# Reshaping a nanobody interface against a bacterial peroxiredoxin

The target, thioredoxin-dependent peroxiredoxin from Tropheryma whipplei: MGGIVSNQVLPKGSFAPDFELVDQNGATVVLSEVAAKKDVVLFFFPLAFSGICTDELIQVRDSLDSFKSFEVFALSVDSKFTLRAYSESQGFSFALLSDFWPHGGVAKQFGAFLEDVGVASRSTFIVGKDLKIKASFFSGIHEPRDFSEIRAALAS

The starting binder, a nanobody (VHH): QVQLVESGGGLVQAGGSLRLSCAASGFTSSNYVMAWYRQAPGKEREWVAAIFIRNGVTRYADSVKGRFTISRDNAKNTVYLQMNSLKPEDTAVYYCNVEGVSGGGLFEEYWGQGTQVTVSA

A model of the two together, with the target as the first chain:
Amino acid sequence: MGGIVSNQVLPKGSFAPDFELVDQNGATVVLSEVAAKKDVVLFFFPLAFSGICTDELIQVRDSLDSFKSFEVFALSVDSKFTLRAYSESQGFSFALLSDFWPHGGVAKQFGAFLEDVGVASRSTFIVGKDLKIKASFFSGIHEPRDFSEIRAALAS
Amino acid sequence: QVQLVESGGGLVQAGGSLRLSCAASGFTSSNYVMAWYRQAPGKEREWVAAIFIRNGVTRYADSVKGRFTISRDNAKNTVYLQMNSLKPEDTAVYYCNVEGVSGGGLFEEYWGQGTQVTVSA
């Protein structure tokens, strides 16, 4: 049964589950409402302040031209207070969404929750205005995501 | 043992209306999305409309916006597609679909057998 939670990200063509989360400032974000106006990129990540997470989110911050047609969100199980400190320390311009309670509940719905370690995987979803997943990518907790394939999916 | 049974297809004149039903059984979760797809002869199957069971959010393909309405029974066992202002281009086999992630993280997808809709000029 170890295979049911790992590498089970939602596939291209399936529907992204709707969610309502607060960002690092306490503002409510509802996926279906944001997606109605603009395509969305979701970056799940394990935990704030860890090395790989920080390198990747800095890369997103520093290449926002590639994402200008998208609303960008990063999601982890951290509380909104931790995410706010993280965002301020790194100068992130995109919203960080707290999947704190129910713990990893949104990550689980996307197949992006690693049950054995209790955090999100490094999974990426591109969600269209119709809430269909245009592309999805999985990376485990120890594997940096492949930004070249993500950028290719954004351009298509 | 999830089963989806479509009904309500038939022959209708252009400009007319038809209501499709999809009776679902074997569901145990409210976290699923039910959708309608259609496939015209010689074409790929295309998505038409979707309803998110948990919160009732709906989405439509551009080709049917304003003409088709997806809805559900309050008992949540039946989904409907109200098709108004039908065009010959809407002629297809219409399939009910359900998909979602179970509580254990397993992606599931099920299809009905389809119901024929024919729109005459």

The site centers on an exposed target loop carrying Phe15 and Asp18. Binder Val33, Trp47, Ala50, Phe52 and Glu99 surround Phe15, while Arg54 and Asn55 hydrogen-bond to Asp18. To one side, binder Arg59 reaches target Ser32 and Lys129 to Leu131; elsewhere, binder Phe107 rests on target Leu10, Pro11 and Ser14.

All structures and outcomes here are computed, and none has been tested experimentally. Numbering is sequential along each chain and follows no antibody scheme. Edits always refer to the binder, and each mutant is built on and compared with the reference, the best design so far.

## 1. Asn31→Leu/Arg59→Gln

The binder bearing Asn31→Leu/Arg59→Gln is predicted to hold the target less well than the reference. In CDR1, leucine cannot reproduce the hydrogen bond from Asn31 to target Gln109. In CDR2, Arg59 bonds to the backbone of target Ser32 and Lys129 and lies along Asp130 and Leu131, whereas the shorter glutamine only grazes Lys129 and Leu131. The binder shifts, and its Arg54 loses the backbone of target Asp18. The starting design remains the reference.

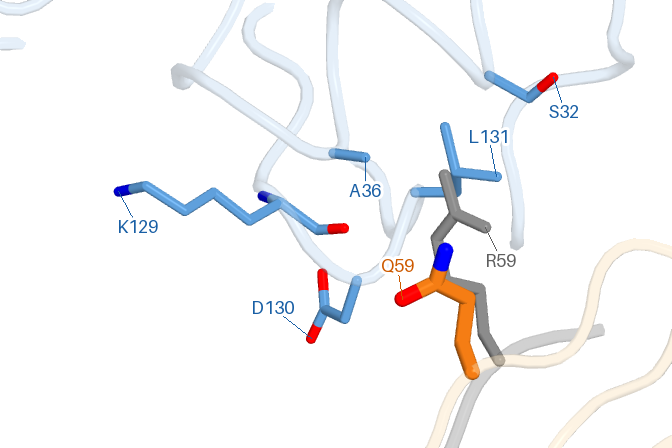
Arg59→Gln beside target Ser32, Lys129, Asp130 and Leu131, with the old side chain gray, the new one orange and target residues blue. Only one of the repeated predictions is pictured each time, with dashes for its possible hydrogen bonds; some don't hold up in repeat predictions, and the text doesn't count them.

## 2. Arg59→Gly/Gly105→His

Consider Arg59→Gly/Gly105→His, which greatly worsens predicted binding. The mutant has no reliable placement on the target, so its contacts cannot be read. Glycine removes the entire Arg59 side chain, a plausible cause, although adding bulk at CDR3 position 105, previously without a stable contact, may contribute.

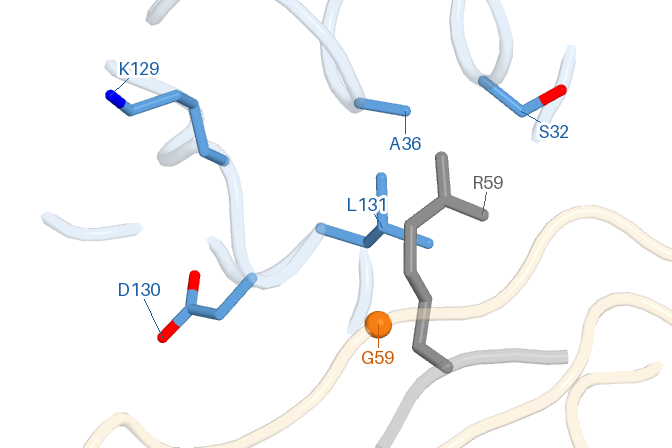
Arg59→Gly with target Ser32, Lys129, Asp130 and Leu131.

## 3. Asn55→Val/Val57→Ile

For Asn55→Val/Val57→Ile, the computed effect on binding is strongly unfavorable. Again, no trustworthy complex emerges. In the reference, these CDR2 residues hydrogen-bond to target Asp18 and touch target Ser32, respectively. Valine has no polar side-chain group to offer the aspartate, and isoleucine needs more room, but their effects cannot be separated.

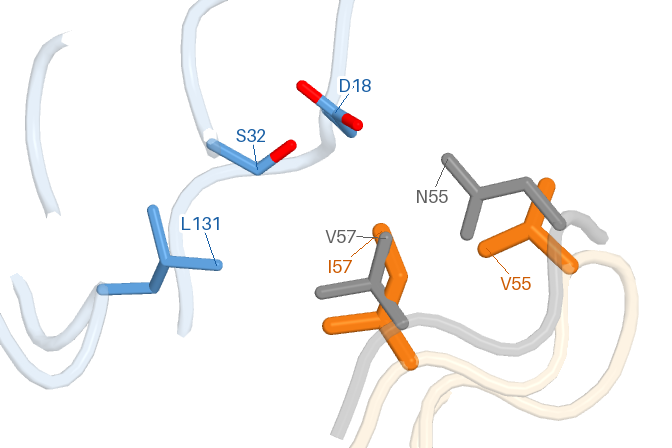
Asn55→Val/Val57→Ile near target Asp18, Ser32 and Leu131.

## 4. Ala50→His/Arg59→His

The binder bearing Ala50→His/Arg59→His is expected to stick far less well than the reference. Its position on the target is uncertain. Ala50 in CDR2 sits directly against target Phe15, where an imidazole ring may not fit, and histidine at 59 lacks arginine's reach and dependable positive charge.

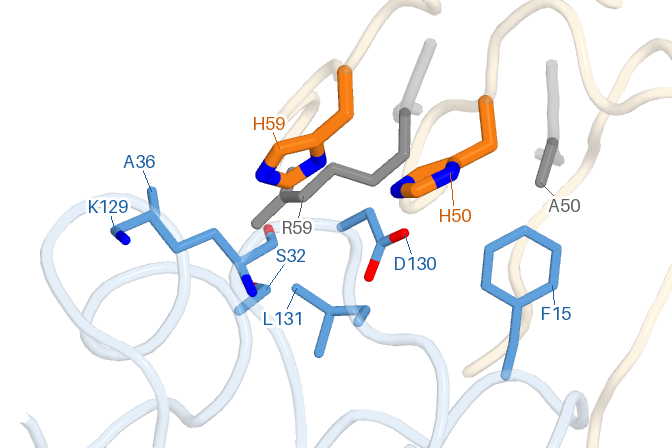
Ala50→His/Arg59→His with target Phe15, Ser32 and Lys129 to Leu131.

## 5. Ser102→Asn/Leu106→Gln

Consider Ser102→Asn/Leu106→Gln, which improves predicted binding. Neither original CDR3 residue holds a steady contact. Now Gln106 lies against Ile4 in the target's N-terminal strand, and Asn102 brushes the same residue. Binder Phe107 also gains backbone-to-backbone hydrogen bonds with target Val5 and Ser6 and presses on Val5.

The benefit probably comes from CDR3 pairing with this segment, much as neighboring strands do in a sheet. Neither edit can be credited alone, and both are carried into the new reference.

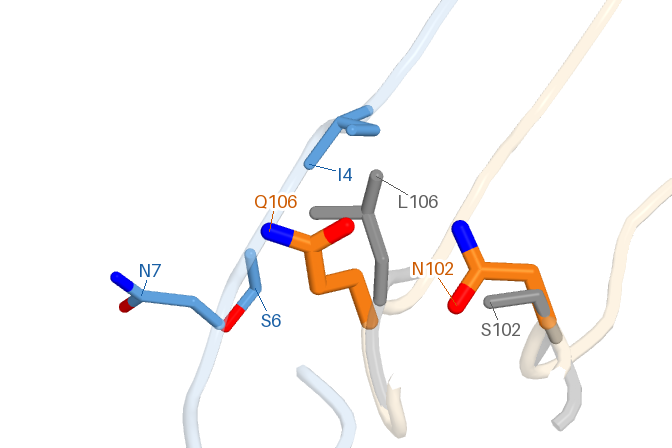
Ser102→Asn/Leu106→Gln beside target Ile4, Ser6 and Asn7.

## 6. Arg59→Lys

For Arg59→Lys, the modelled effect is strongly unfavorable. Lysine keeps the positive charge, the bond to the target's Lys129 backbone and the contact with Asp130 and Leu131, but loses the bond to the Ser32 backbone. This single edit suggests that charge is not enough: arginine's broad guanidinium group can bridge separate backbone carbonyls that lysine's amine apparently cannot span. Arg59 stays.

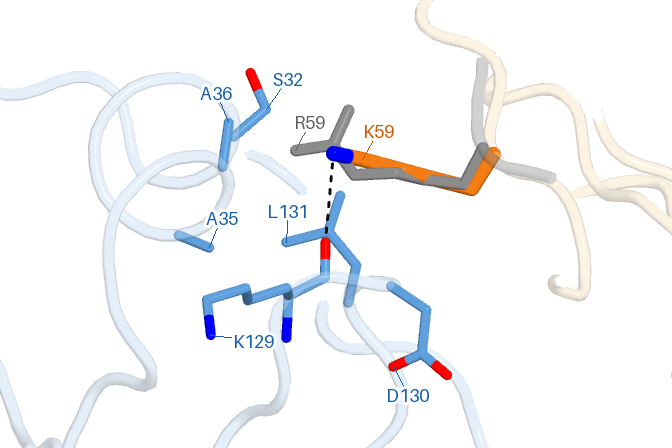
Arg59→Lys with target Ser32, Lys129, Asp130 and Leu131.

## 7. Arg54→Val/Glu108→Asp

The binder bearing Arg54→Val/Glu108→Asp is predicted to bind much more weakly than the reference. Valine in CDR2 gives up the hydrogen bond to the target's Asp18 backbone. In CDR3, Glu108 lies against target Gly3 and Ile4, but aspartate, one methylene shorter, makes no lasting contact. Binder Gln106 and Phe107 also release target Ile4 and Val5, so separate parts of the interface suffer together.

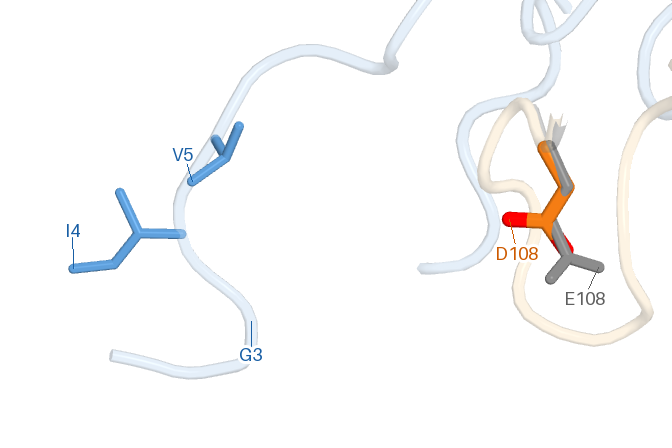
Glu108→Asp beside target Gly3, Ile4 and Val5.

## 8. Val33→Thr/Arg54→Asp

Consider Val33→Thr/Arg54→Asp, which sharply reduces computed binding. Threonine in CDR1 still touches target Phe15, but aspartate, like valine before it, loses the bond to the target's Asp18 backbone. It also brings a negative charge near that acidic residue. Binder Phe52 moves from target Phe15 and Leu131 onto Asp18, and new contacts from binder Val101 to target Leu10 and Gly111 evidently do not compensate.

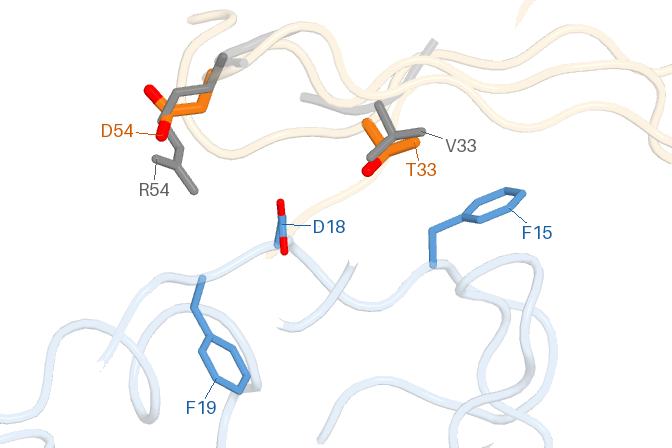
Val33→Thr/Arg54→Asp with target Phe15, Asp18 and Phe19.

## 9. Asn55→Arg/Val57→Lys

For Asn55→Arg/Val57→Lys, the predicted effect is strongly unfavorable. No dependable binding geometry is found, even though positive side chains might seem suited to target Asp18 and Glu20. As in mutant 3, both residues change together; the compact original pair may simply fit this surface better.

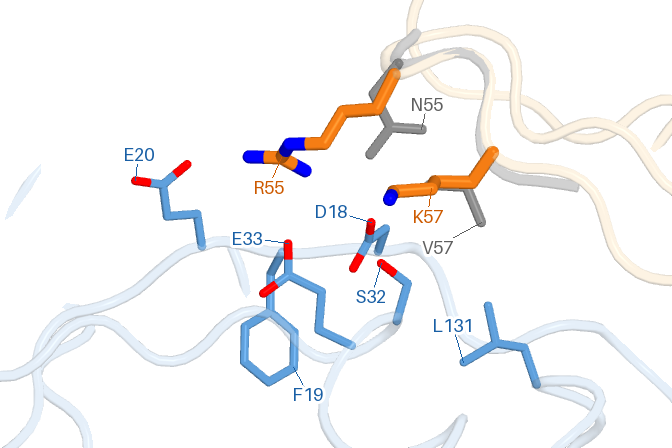
Asn55→Arg/Val57→Lys near target Asp18, Glu20, Ser32 and Glu33.

## 10. Val33→Ile/Glu99→Gln

The binder bearing Val33→Ile/Glu99→Gln is expected to stick better than the reference. Its contacts look unchanged and do not explain the gain: Ile33 still meets target Phe15, and Gln99 in CDR3 still lies on Ser14 and Phe15 and bonds to the Phe15 backbone. Isoleucine may fill the space more fully, or a neutral amide may be easier to bury than a carboxylate. Both edits are carried forward.

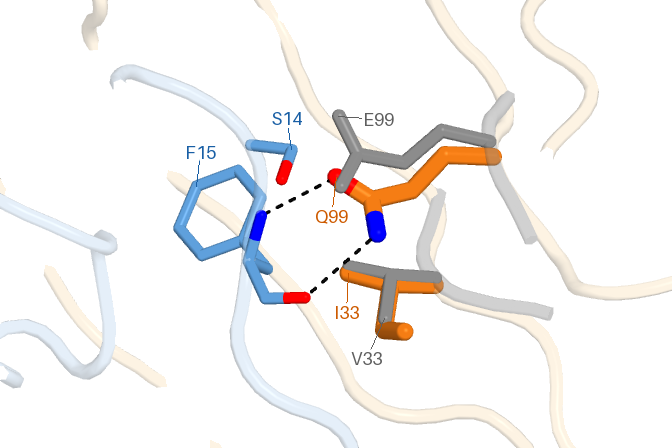
Val33→Ile/Glu99→Gln against target Ser14 and Phe15.

## 11. Phe52→Gln

Consider Phe52→Gln, which strengthens predicted binding. The CDR2 phenylalanine makes nonpolar contact with target Phe15, Pro17 and Leu131. Glutamine instead lies along Pro17 and Asp18 and hydrogen-bonds to the backbone of Ala16 and Asp18, while binder Val101 gains contact with target Leu10.

Here the edit stands alone. An amide can both donate and accept hydrogen bonds, which likely suits this exposed backbone better than an aromatic ring does. This mutant becomes the reference.

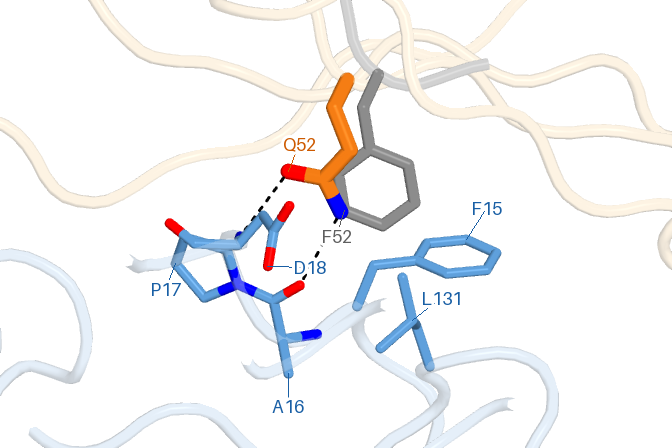
Phe52→Gln with target Phe15, Ala16, Pro17, Asp18 and Leu131.

## 12. Val57→Arg/Gln106→Asn

For Val57→Arg/Gln106→Asn, the computed effect is strongly unfavorable. Arg57 leaves target Ser32 to form salt bridges with Asp18 and Glu20, and binder Tyr37 bonds to target Lys132. However, hydrogen bonds disappear from binder Gln52 to target Ala16, from Arg54 to Asp18, and from Asn31 to Gln109. The shorter Asn106 only skims target Ile4, Ser6 and Asn7. The new salt bridges seem to be a poor exchange for the established contacts.

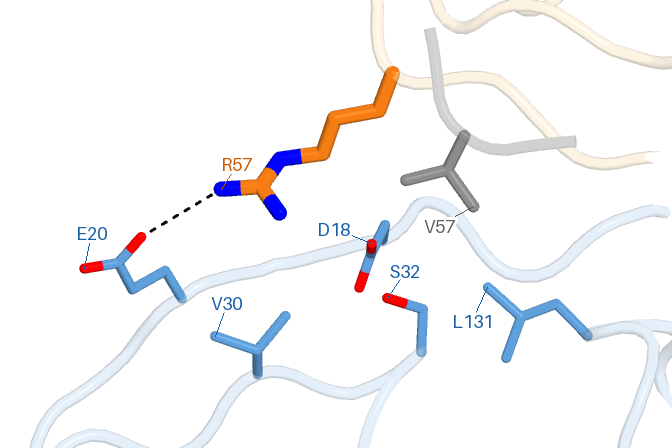
Val57→Arg near target Asp18, Glu20 and Ser32.

## 13. Val57→Tyr/Arg59→Lys

The binder bearing Val57→Tyr/Arg59→Lys is modelled as binding far less well than the reference. Tyrosine keeps target Ser32 and reaches Leu131, but Lys59 retains only contact with Asp130 and neither backbone bond. Binder Gln52 no longer rests on target Asp18, nor Val101 on Leu10. Since Arg59→Lys is costly alone, this mutant says little about tyrosine.

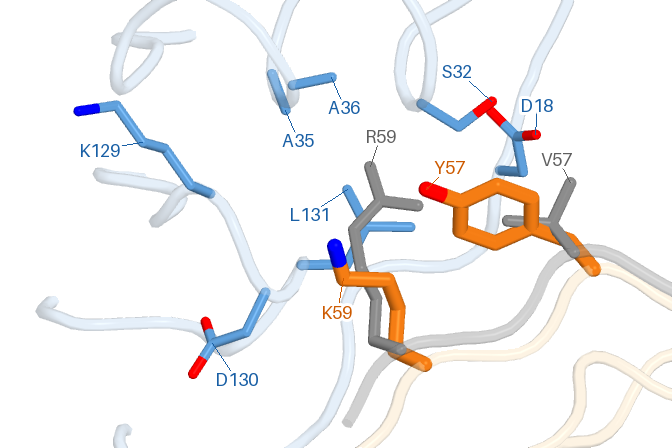
Val57→Tyr/Arg59→Lys with target Ser32, Lys129, Asp130 and Leu131.

## 14. Tyr110→Leu

Consider Tyr110→Leu, which leaves predicted binding about the same. The CDR3 tyrosine covers target Gly2 and Gly3, whereas leucine finds no steady partner. Binder Gln106 and Phe107 lose target Ile4 and Val5, but Gly105 gains a backbone bond with target Gln8, which Phe107 now touches. The target's N-terminal segment appears to allow an alternative arrangement of similar value. The reference is retained.

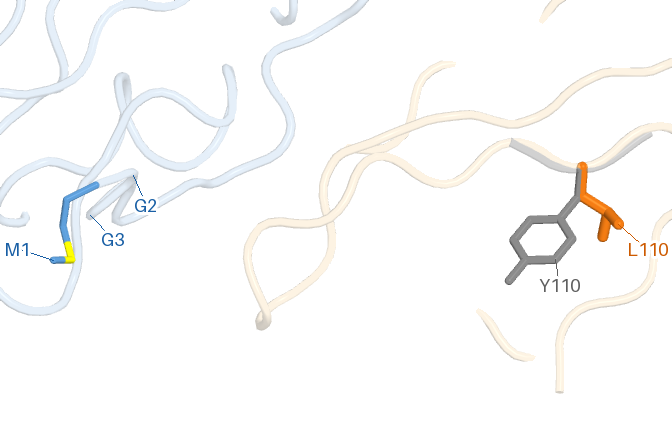
Tyr110→Leu beside target Met1, Gly2 and Gly3.

## 15. Ile33→Val/Glu109→Thr

For Ile33→Val/Glu109→Thr, the expected effect is roughly neutral. Valine keeps target Phe15 but loses the Pro17 contact that Ile33 makes in the current reference, and binder Asn31 loses target Gln109. In CDR3, Thr109 preserves the bond to target Gly3, which uses only backbone atoms, and adds contact with Val5. Gains and losses may cancel, and neither edit is kept.

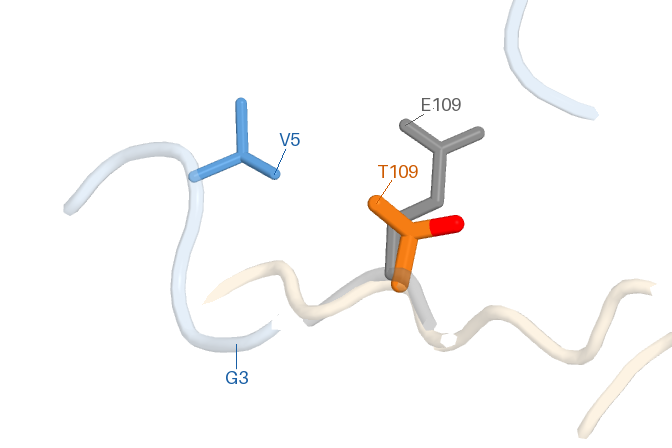
Glu109→Thr beside target Gly3 and Val5.

## 16. Arg59→Val/Phe107→Gly

The binder bearing Arg59→Val/Phe107→Gly is predicted to stick far less well than the reference. Valine still touches target Asp130 and Leu131 but cannot make arginine's hydrogen bonds. Phe107 covers target Val5, Leu10, Pro11 and Ser14; glycine scarcely reaches Leu10 and Pro11 and loses the backbone bond to Val5. The binder moves, breaking contacts from its Asn31 and Val101 to target Gln109, and from Val101 to Leu10. Either edit could account for much of the loss.

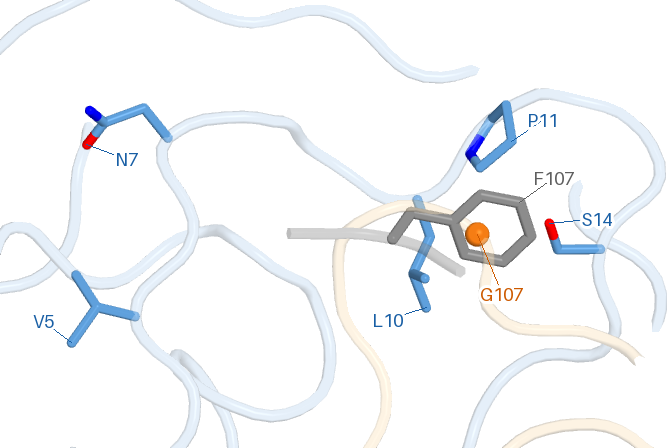
Phe107→Gly with target Val5, Leu10, Pro11 and Ser14.

## What the target asks of a binder

The best design is mutant 11, carrying Val33→Ile/Phe52→Gln/Glu99→Gln/Ser102→Asn/Leu106→Gln. Its interface is modelled with confidence, and its predicted binding is far better than that of the starting design.

Its sequence: QVQLVESGGGLVQAGGSLRLSCAASGFTSSNYIMAWYRQAPGKEREWVAAIQIRNGVTRYADSVKGRFTISRDNAKNTVYLQMNSLKPEDTAVYYCNVQGVNGGGQFEEYWGQGTQVTVSA

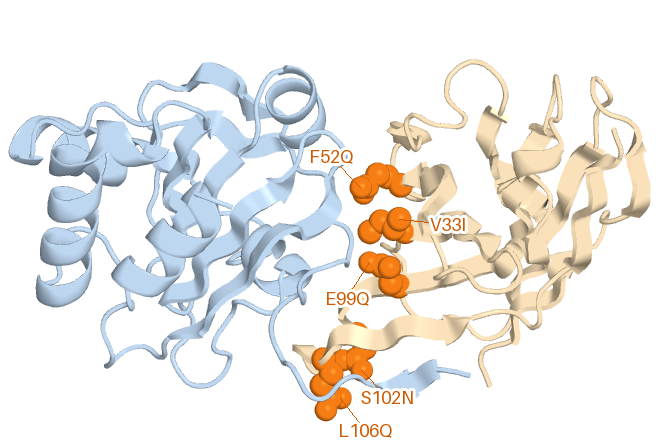
The final complex, with the target pale blue, the binder pale orange and side chains that differ from the start as orange spheres.

The predictions favor a nonpolar surround for target Phe15, supplied by binder Ile33, Trp47 and the small Ala50, with Gln99 bonding to its backbone. The adjoining target stretch, Ala16 to Asp18, favors hydrogen-bonding side chains: glutamine at binder position 52, supported by Arg54 and Asn55. Arginine at 59, bridging the backbone of target Ser32 and Lys129, is the clearest requirement, since even lysine falls well short.

They also favor a CDR3 that runs alongside the target's N-terminus, with Gln106 and Glu108 long enough to reach Ile4 and Phe107 covering the patch around Leu10 and Pro11. Binder positions 109 and 110 appear more tolerant.

The changes to avoid are replacing Arg59 and, on the weaker evidence of paired edits, replacing Arg54 or Asn55, enlarging Ala50 or Val57, and removing the Phe107 ring. Across this site, the models tend to reward well-placed bonds to the target's backbone more than added charge.